# Side-chain replacements in a minibinder against a UspA domain protein

The target was a UspA domain protein from Halobacteriales.

Target sequence: MATEVVEEADWYRIEYDDDIDALIHTWTMFSSGEQFRKGANALYEALKAYDVSKEIIDTREVKAHDEEDKQWLQEEWIPKMVDAGMEYSANVHRESVIAEMDMQETVDPLEDLPFENMMTDDMAEAREWIAEQ

Starting binder sequence: SKKYTKKEALNDVFKMMMKIVEDLLEVIKDKEELLKIYKELKKDFFKFFDENKDEIDKIVNVEDEEEREKLKEEFKKKFDKKFKKYDEKKKEYQ

Here is the predicted structure of the unmutated complex.
């Protein structure tokens, strides 16, 4: 079996994909504040538990993100992920101009962090990129 | 019988905001300006969403479908009234 369910909640699911040696975090419903941060931190715990450096984050079912949560991701969560060994993060967004622009604004301030990031609306592209790392 | 879930309710509410975004995309060509307006819209939307969380929960939990549709209609009217300024912004670019 190439994919294993690590954790599942009402608003996210975390899987480990043995074929690409990566965690896959799927947001399945909108969340914000404490609920959002709990789901993001679940990936942090899973990354440590599986001792992997690669992840795919799938936000295709999320229509929008709270700006305060985006700031928290940039200032607190991403540094924690890097400290835990994150090196490669593929971000899958829904196919839309606004989603692409919003994702780009989220990642632009992070250019100098010690991990590599890619964005796409195509899960197959994300999987291929992660597999090459 | 049809079940109305929390996920469906959130999707329906977010569709209202995304409709505004789609309308703005038709008339605003400058990506930087569009992103600026989108950020304003999101701020207004999340404030509205927070202020109306209990009403959204009420719509999810009501069992009578006719009452649910009435509550949804009232909720949409409240949204349209609060977000009328974005109709005016669209007109500025037409």
């Amino acid at each position: 079996m190439a994919t294993e369910v690590v954790e599942e909640a009402d608003w996210y699911r975390i899987e480990y994909d043995d074929d690409i040696d990566a965690l896959i975090h799927t947001w399945t419903m909108f969340s914000s504040g404490e609920q959002f941060r709990k789901g993001a931190n679940a990936l942090y715990e899973a990354l440590k538990a599986y001792d992997v450096s690669k992840e795919i984050i799938d936000t295709r079912e999320v229509k929008a993100h709270d700006e305060e949560d985006k700031q928290w991701l940039q200032e607190e969560w991403i540094p924690k992920m890097v400290d835990a060994g994150m090196e490669y993060s593929a971000n899958v967004h829904r196919e839309s101009v606004i989603a692409e622009m919003d994702m780009q604004e989220t990642v632009d301030p992070l250019e100098d962090l010690p991990f590599e990031n890619m964005m796409t609306d195509d899960m197959a592209e994300a999987r291929e990129w992660i597999a090459e790392q | 019988s049809k079940k109305y879930t929390k996920k469906e309710a959130l999707n329906d509410v977010f569709k209202m905001m995304m409709k505004i975004v789609e309308d703005l995309l038709e008339v605003i060509k400058d990506k930087e300006e569009l992103l600026k307006i989108y950020k304003e819209l999101k701020k207004d939307f999340f404030k509205f969403f927070d202020e109306n969380k209990d009403e959204i929960d009420k719509i999810v939990n009501v069992e009578d479908e006719e009452e649910r549709e009435k509550l949804k209609e009232e909720f949409k009217k409240k949204f349209d009234k609060k977000f009328k300024k974005y109709d005016e912004k669209k007109k500025e670019y037409q």

Every structure and binding outcome described here was computed, and none was measured.

## Candidate 1

In the K31L variant, predicted recognition of the target was far poorer than in the starting design, which remained the incumbent. K31, in the binder's second helix, had rested against target M101. The variant could not be placed reliably on the target, and that contact alone did not explain so large a loss.

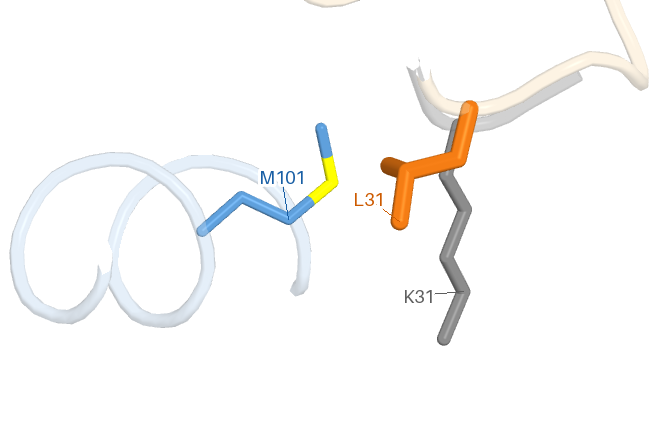
K31L near target M101, overlaid on the incumbent's pose, with the old side chain gray, the new one orange and the target residue blue. In every panel, a dashed line is a polar contact in that particular model; only those that persist from model to model count as bonds in the text.

## Candidate 2

When L35K was introduced, the modelled complex was about as tight as before, and the replacement was not kept. In the binder's second helix, leucine had touched target M101 and E105, whereas lysine touched only M101. Binder K31 also lost its contact with that methionine, so neither lost contact appeared essential.

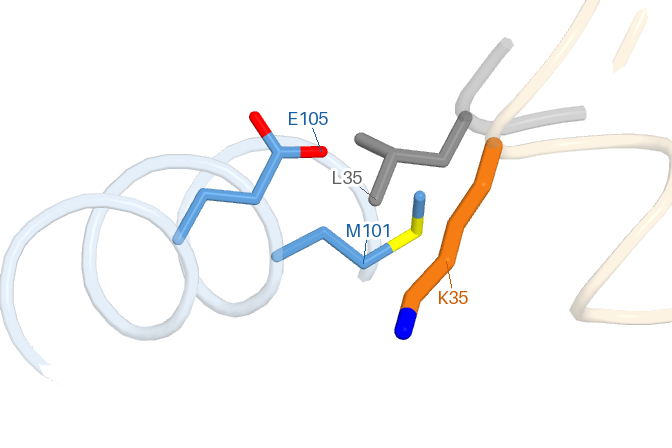
L35K beside target M101 and E105.

## Candidate 3

The binder was altered by M18Q+Y38S+F46W. Its predicted grip loosened greatly, and the incumbent stayed. Binder M18 had only grazed the target, but Y38 had lain against target I98 and D102, and F46 against target F30, A64, H65 and D66. No dependable pose emerged. Removing one aromatic ring and enlarging another may have spoiled the second helix's fit, although the effects could not be separated.

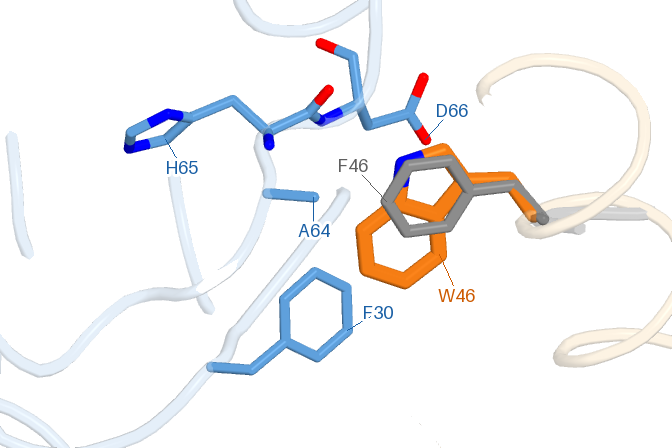
F46W overlaid on the incumbent's pose, with target F30, A64, H65 and D66.

## Candidate 4

Once K7T+L25Y+F49R was made, the computed interaction was undermined, and the set was dropped. Binder K7 had hydrogen-bonded to the backbone of target T28, touched M29 and formed a salt bridge with E61. Binder F49 had leaned on target F30, while binder L25 had no steady partner. With the variant's placement uncertain, no single replacement could be blamed.

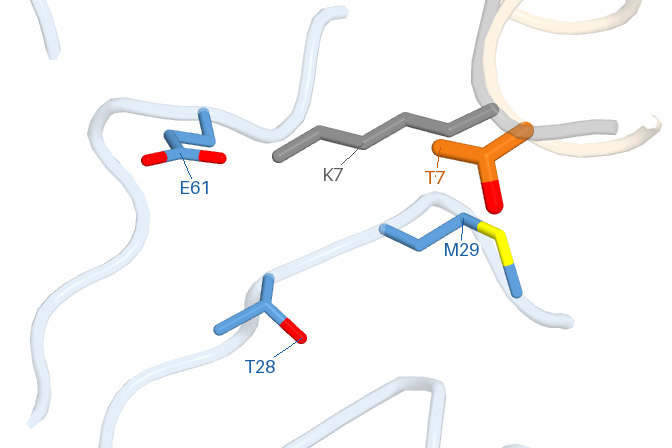
K7T overlaid on the incumbent's pose, with target T28, M29 and E61.

## Candidate 5

With K6A+K42N+F46I, the complex was predicted to form far less readily, so the incumbent stood. Binder K6 had made no lasting contact, but K42 had formed salt bridges with target E67 and D102 and a hydrogen bond to the H65 backbone. No convincing pose remained. Losing that positive charge, the ring of binder F46, or both was the likely cause.

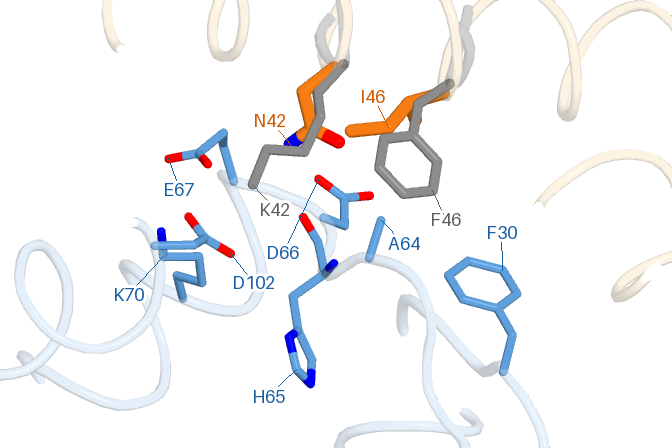
K42N and F46I overlaid on the incumbent's pose, with target residues including F30, H65, E67 and D102.

## Candidate 6

The consequence of L25Y alone was a loss in predicted binding, and it was discarded. L25, in the binder's first helix, had no steady target contact to lose, yet tyrosine left the pose uncertain. A bulky ring may have crowded the interface or disturbed the binder's own packing.

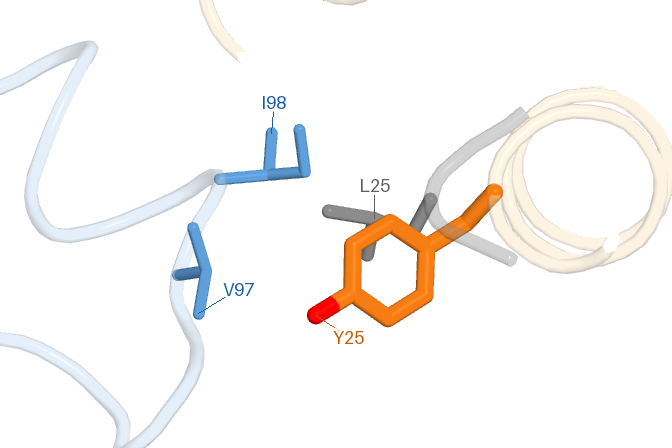
L25Y near target V97 and I98.

## Candidate 7

In the N11E+M18D+K39R variant, predicted recognition was essentially intact, which left the incumbent in place. Binder D18 gained a salt bridge to target K63, binder R39 preserved the bridge to target E105, and binder E11 had no steady partner. The new charge pair may have offset losses elsewhere, including the hydrogen bond from binder K42 to target H65.

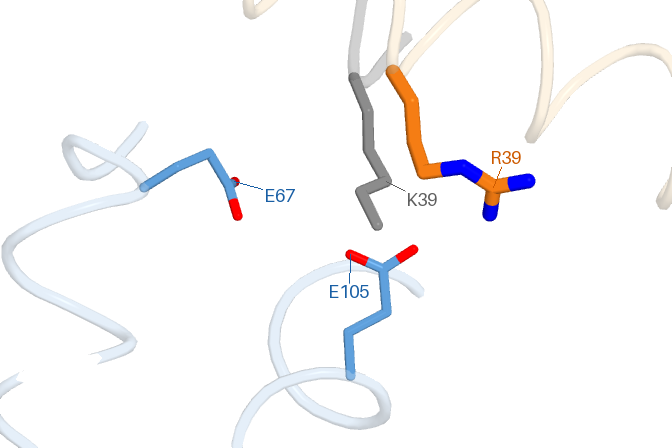
K39R with target E67 and E105.

## Candidate 8

When K7N was introduced, the modelled complex was far tighter, and this candidate became the incumbent. Near the start of the binder's first helix, lysine had engaged target T28, M29 and E61. Asparagine lay against target D10 and W11 instead.

The change spread along the helix. Binder N11 now touched target M29, which binder L10 had left, and hydrogen-bonded to the backbone of target F30. Binder F14 exchanged target K63 for V62. The shorter, neutral side chain probably let the helix settle better against these loops, which would explain how giving up a salt bridge could pay.

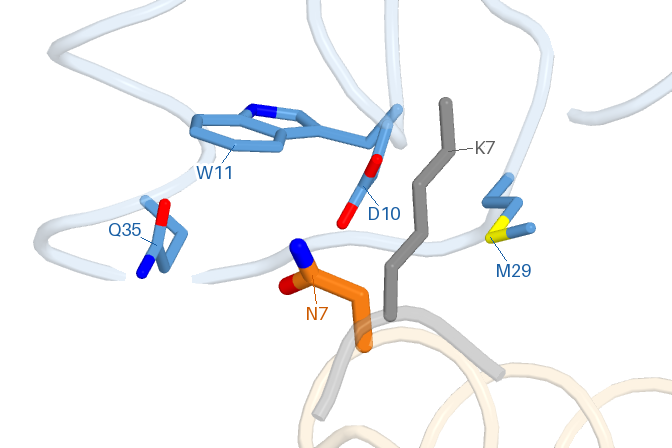
K7N with target D10, W11, M29 and Q35, the previous binder overlaid on the variant's pose.

## Candidate 9

The binder, now carrying N7, was altered by V21I+L34D+Y38I. Its predicted grip loosened sharply, and the set was rejected. All three original side chains had gathered around target I98, and the variant had no reliable pose. Putting a charged aspartate into this hydrophobic cluster was plausibly costly, although either isoleucine could have contributed.

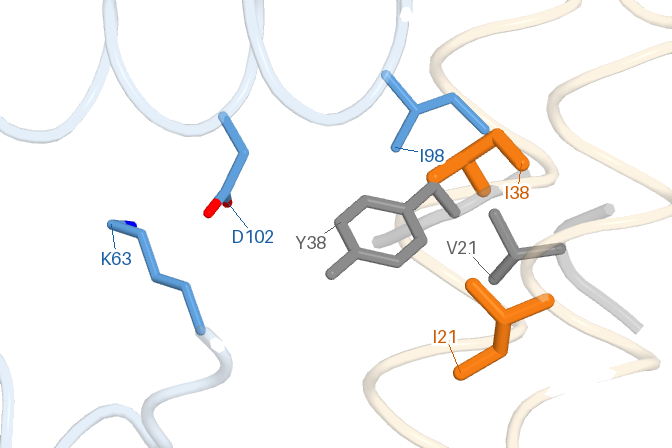
Y38I and V21I overlaid on the incumbent's pose, with target K63, I98 and D102.

## Candidate 10

Once T5R+K31L+F46N was made, the computed interaction was severely undermined, and the incumbent remained. Binder T5, in a loop, had merely brushed target D10. Binder K31 had touched target V97 and M101, and binder F46 had covered target F30 and A64 through D66. The new contacts could not be established. K31L had already been damaging alone, and a small polar asparagine seemed a poor substitute for a phenyl ring.

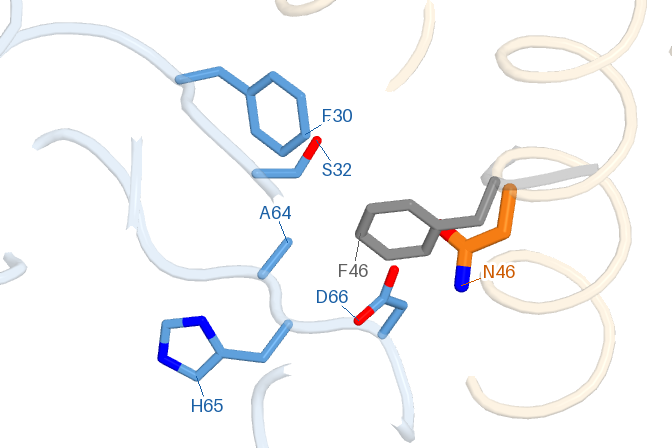
F46N overlaid on the incumbent's pose, with target F30, S32, A64, H65 and D66.

## Candidate 11

With L25A+K42R+K81E, the complex was expected to form about as readily, and nothing was carried forward. Binder L25 touched target I98 in this incumbent, a contact that alanine gave up. Binder R42 kept the salt bridge to target D102 and added one to E105, but sat near the target's positive K70, while binder K39 lost its own bridge. Position 81, in the binder's third helix, stayed out of contact. Gains and losses may have cancelled.

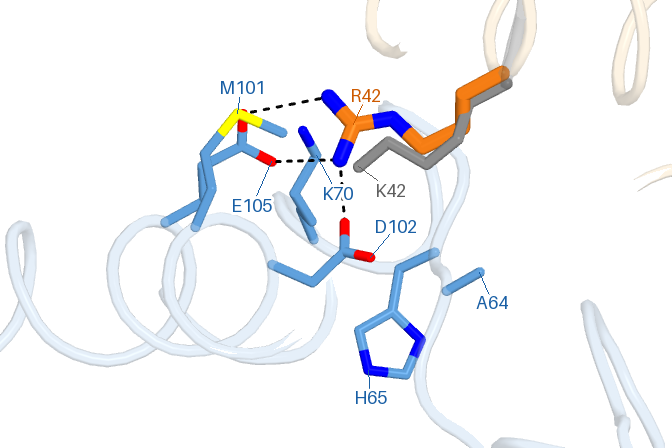
K42R with target residues including K70, D102 and E105.

## Candidate 12

F14Y brought a loss in predicted binding and was not kept. In the binder's first helix, tyrosine retained phenylalanine's contacts with target F30, V62 and A64 and added a hydrogen bond to the backbone of K63. The contacts therefore did not explain the loss. Perhaps stripping water from the hydroxyl cost more than the new bond returned.

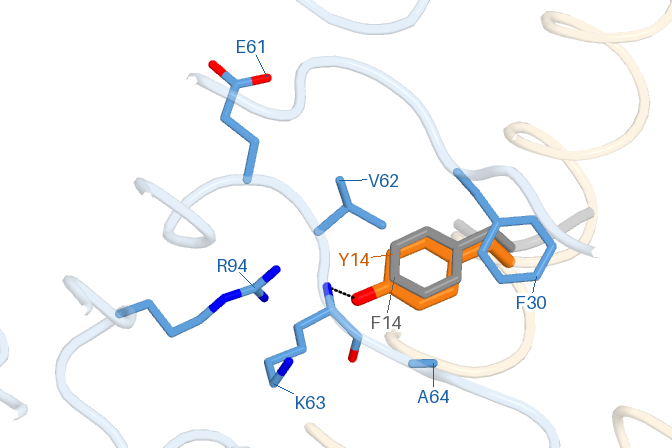
F14Y among target residues including F30, V62, K63 and A64.

## Candidate 13

In the L35E variant, predicted recognition was poorer, and the incumbent stayed. Glutamate still touched target M101 but no longer E105, whose salt bridge passed from binder K39 to K42. Binder F45 also lost contact with target F30. Repulsion from the acidic target E105 was a reasonable explanation, since lysine had been tolerated at the same binder position.

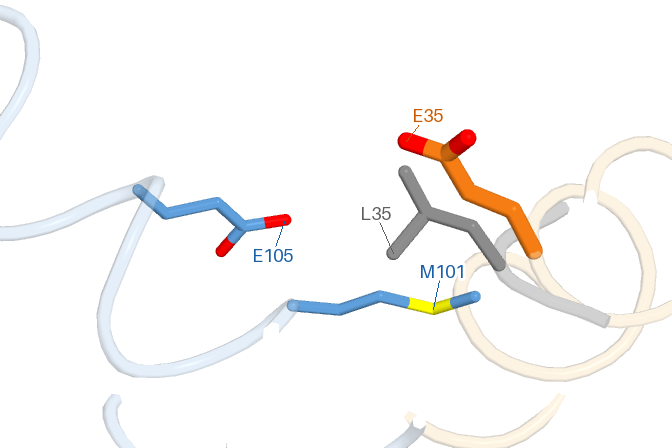
L35E beside target M101 and E105.

## Candidate 14

When L10R+F14H+F45L was introduced, the modelled complex was far weaker, and the set was dropped. All three original binder residues had bordered target F30, L10 only faintly, and the variant found no trustworthy placement. More polar side chains and a missing ring probably suited this hydrophobic patch poorly, though their individual shares were unknown.

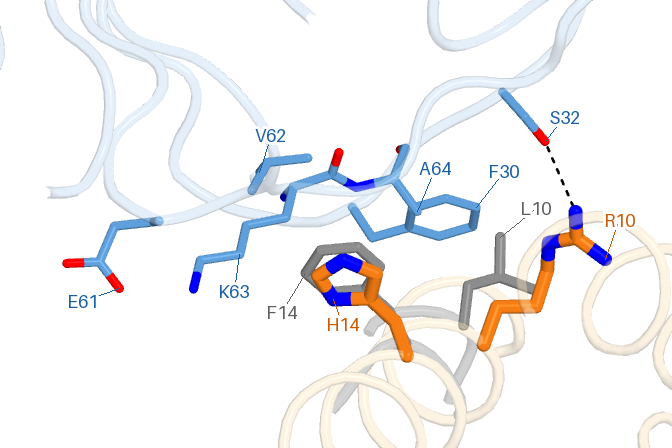
F14H and L10R with target residues including F30, V62 and A64.

## Candidate 15

The binder was altered by K31W. Its predicted grip became much looser, and the incumbent stood. Lysine had lain along target V97 and M101, whereas tryptophan gave no settled pose. Since leucine had also fared badly, the position seemed to need lysine's charge or flexibility despite its hydrophobic neighbours.

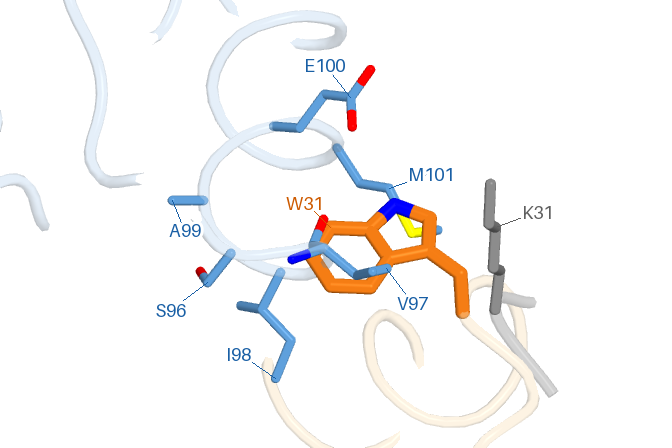
K31W overlaid on the incumbent's pose, with target S96 through M101.

## Candidate 16

Once F14L was made, the computed interaction was greatly weakened, and the replacement was rejected. Phenylalanine had fitted against target F30, V62 and A64, but with leucine the binder could not be positioned reliably. Taken with F14Y, this suggested that the site preferred a flat ring with no polar group, and that hydrophobicity alone was insufficient.

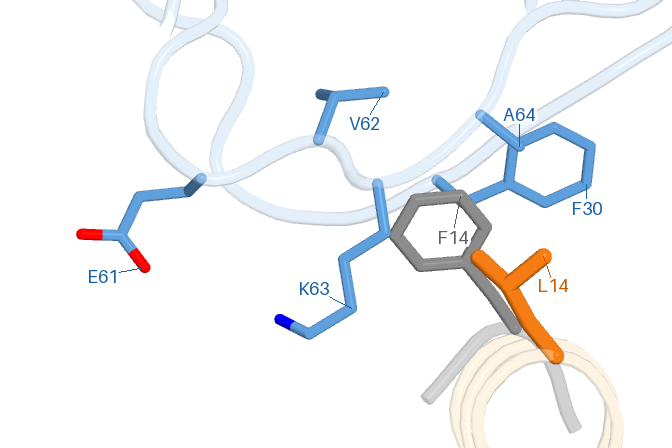
F14L with target F30 and E61 through A64.

## Candidate 17

With F46Y, the complex was predicted to form far less readily, and the incumbent remained. Binder F46 had spanned target F30 and the loop residues A64, H65 and D66, and one added hydroxyl left the pose unresolved. The site may have lacked either room or a hydrogen-bond partner for it. Every candidate that replaced this phenylalanine had fared far worse, but only this one isolated the position.

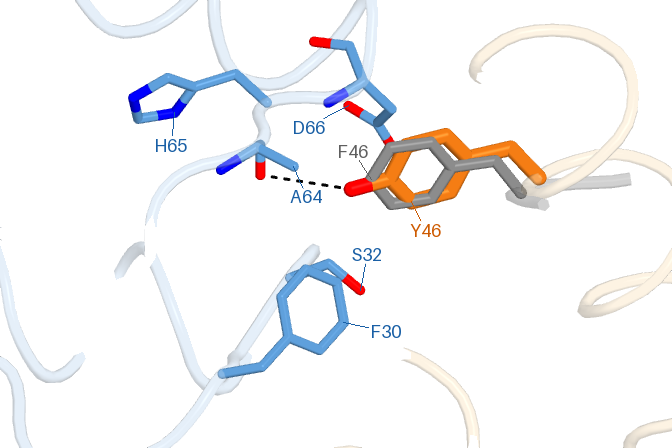
F46Y with target F30, S32, A64, H65 and D66.

## Candidate 18

V21A+L25A+L35E brought a gain in predicted binding, and all three replacements were kept. Both alanines still touched target I98, and binder E35 held target M101 while losing E105. Binder M18 now reached target R94 and I98, and binder E22 formed a salt bridge with target R94. Binder K31 lost target V97, and binder K39 lost its bridge to target E105.

Smaller side chains may have let the first helix approach more closely. Still, V21A was never tested alone, L25A had appeared in a neutral set, and L35E alone had been harmful, so the credit belonged to the combination.

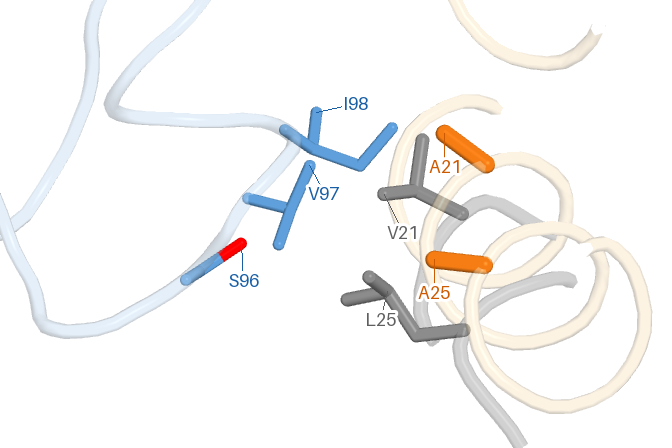
L25A and V21A near target S96, V97 and I98.

## What the target wanted from a binder

The best design carried K7N+V21A+L25A+L35E. Its predicted binding was far better than that of the starting design, and its interface was modelled with confidence.

Final binder sequence: SKKYTKNEALNDVFKMMMKIAEDLAEVIKDKEELEKIYKELKKDFFKFFDENKDEIDKIVNVEDEEEREKLKEEFKKKFDKKFKKYDEKKKEYQ

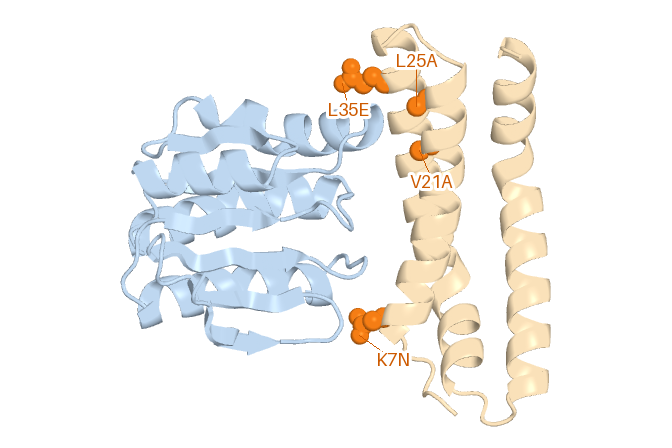
The whole final complex, with the target pale blue, the binder pale orange and the side chains that differ from the start as orange spheres.

At the target's loops around F30 and V62 through D66, the predictions favored phenylalanine at binder positions 14 and 46, with F45 alongside. They also favored asparagine over lysine at binder position 7. In the final model it touched target D10 and hydrogen-bonded to target Q35, while binder N11 held the backbone of target F30.

Around target I98, the favored arrangement combined small residues at binder positions 21 and 25 with the larger M18, L34 and Y38, although that evidence came mostly from grouped replacements. Complementary charges flanked this hydrophobic cluster, pairing binder E22 with target R94 and binder K42 with target D102 and E105. Lysine was preferred at binder position 31, beside target M101.

On the binder, the predictions argued against even a tyrosine at position 14 or 46, and against leucine at 14, a bulky ring at 25 or a hydrophobic replacement at 31. Glutamate at 35 was acceptable only in company with the two alanines.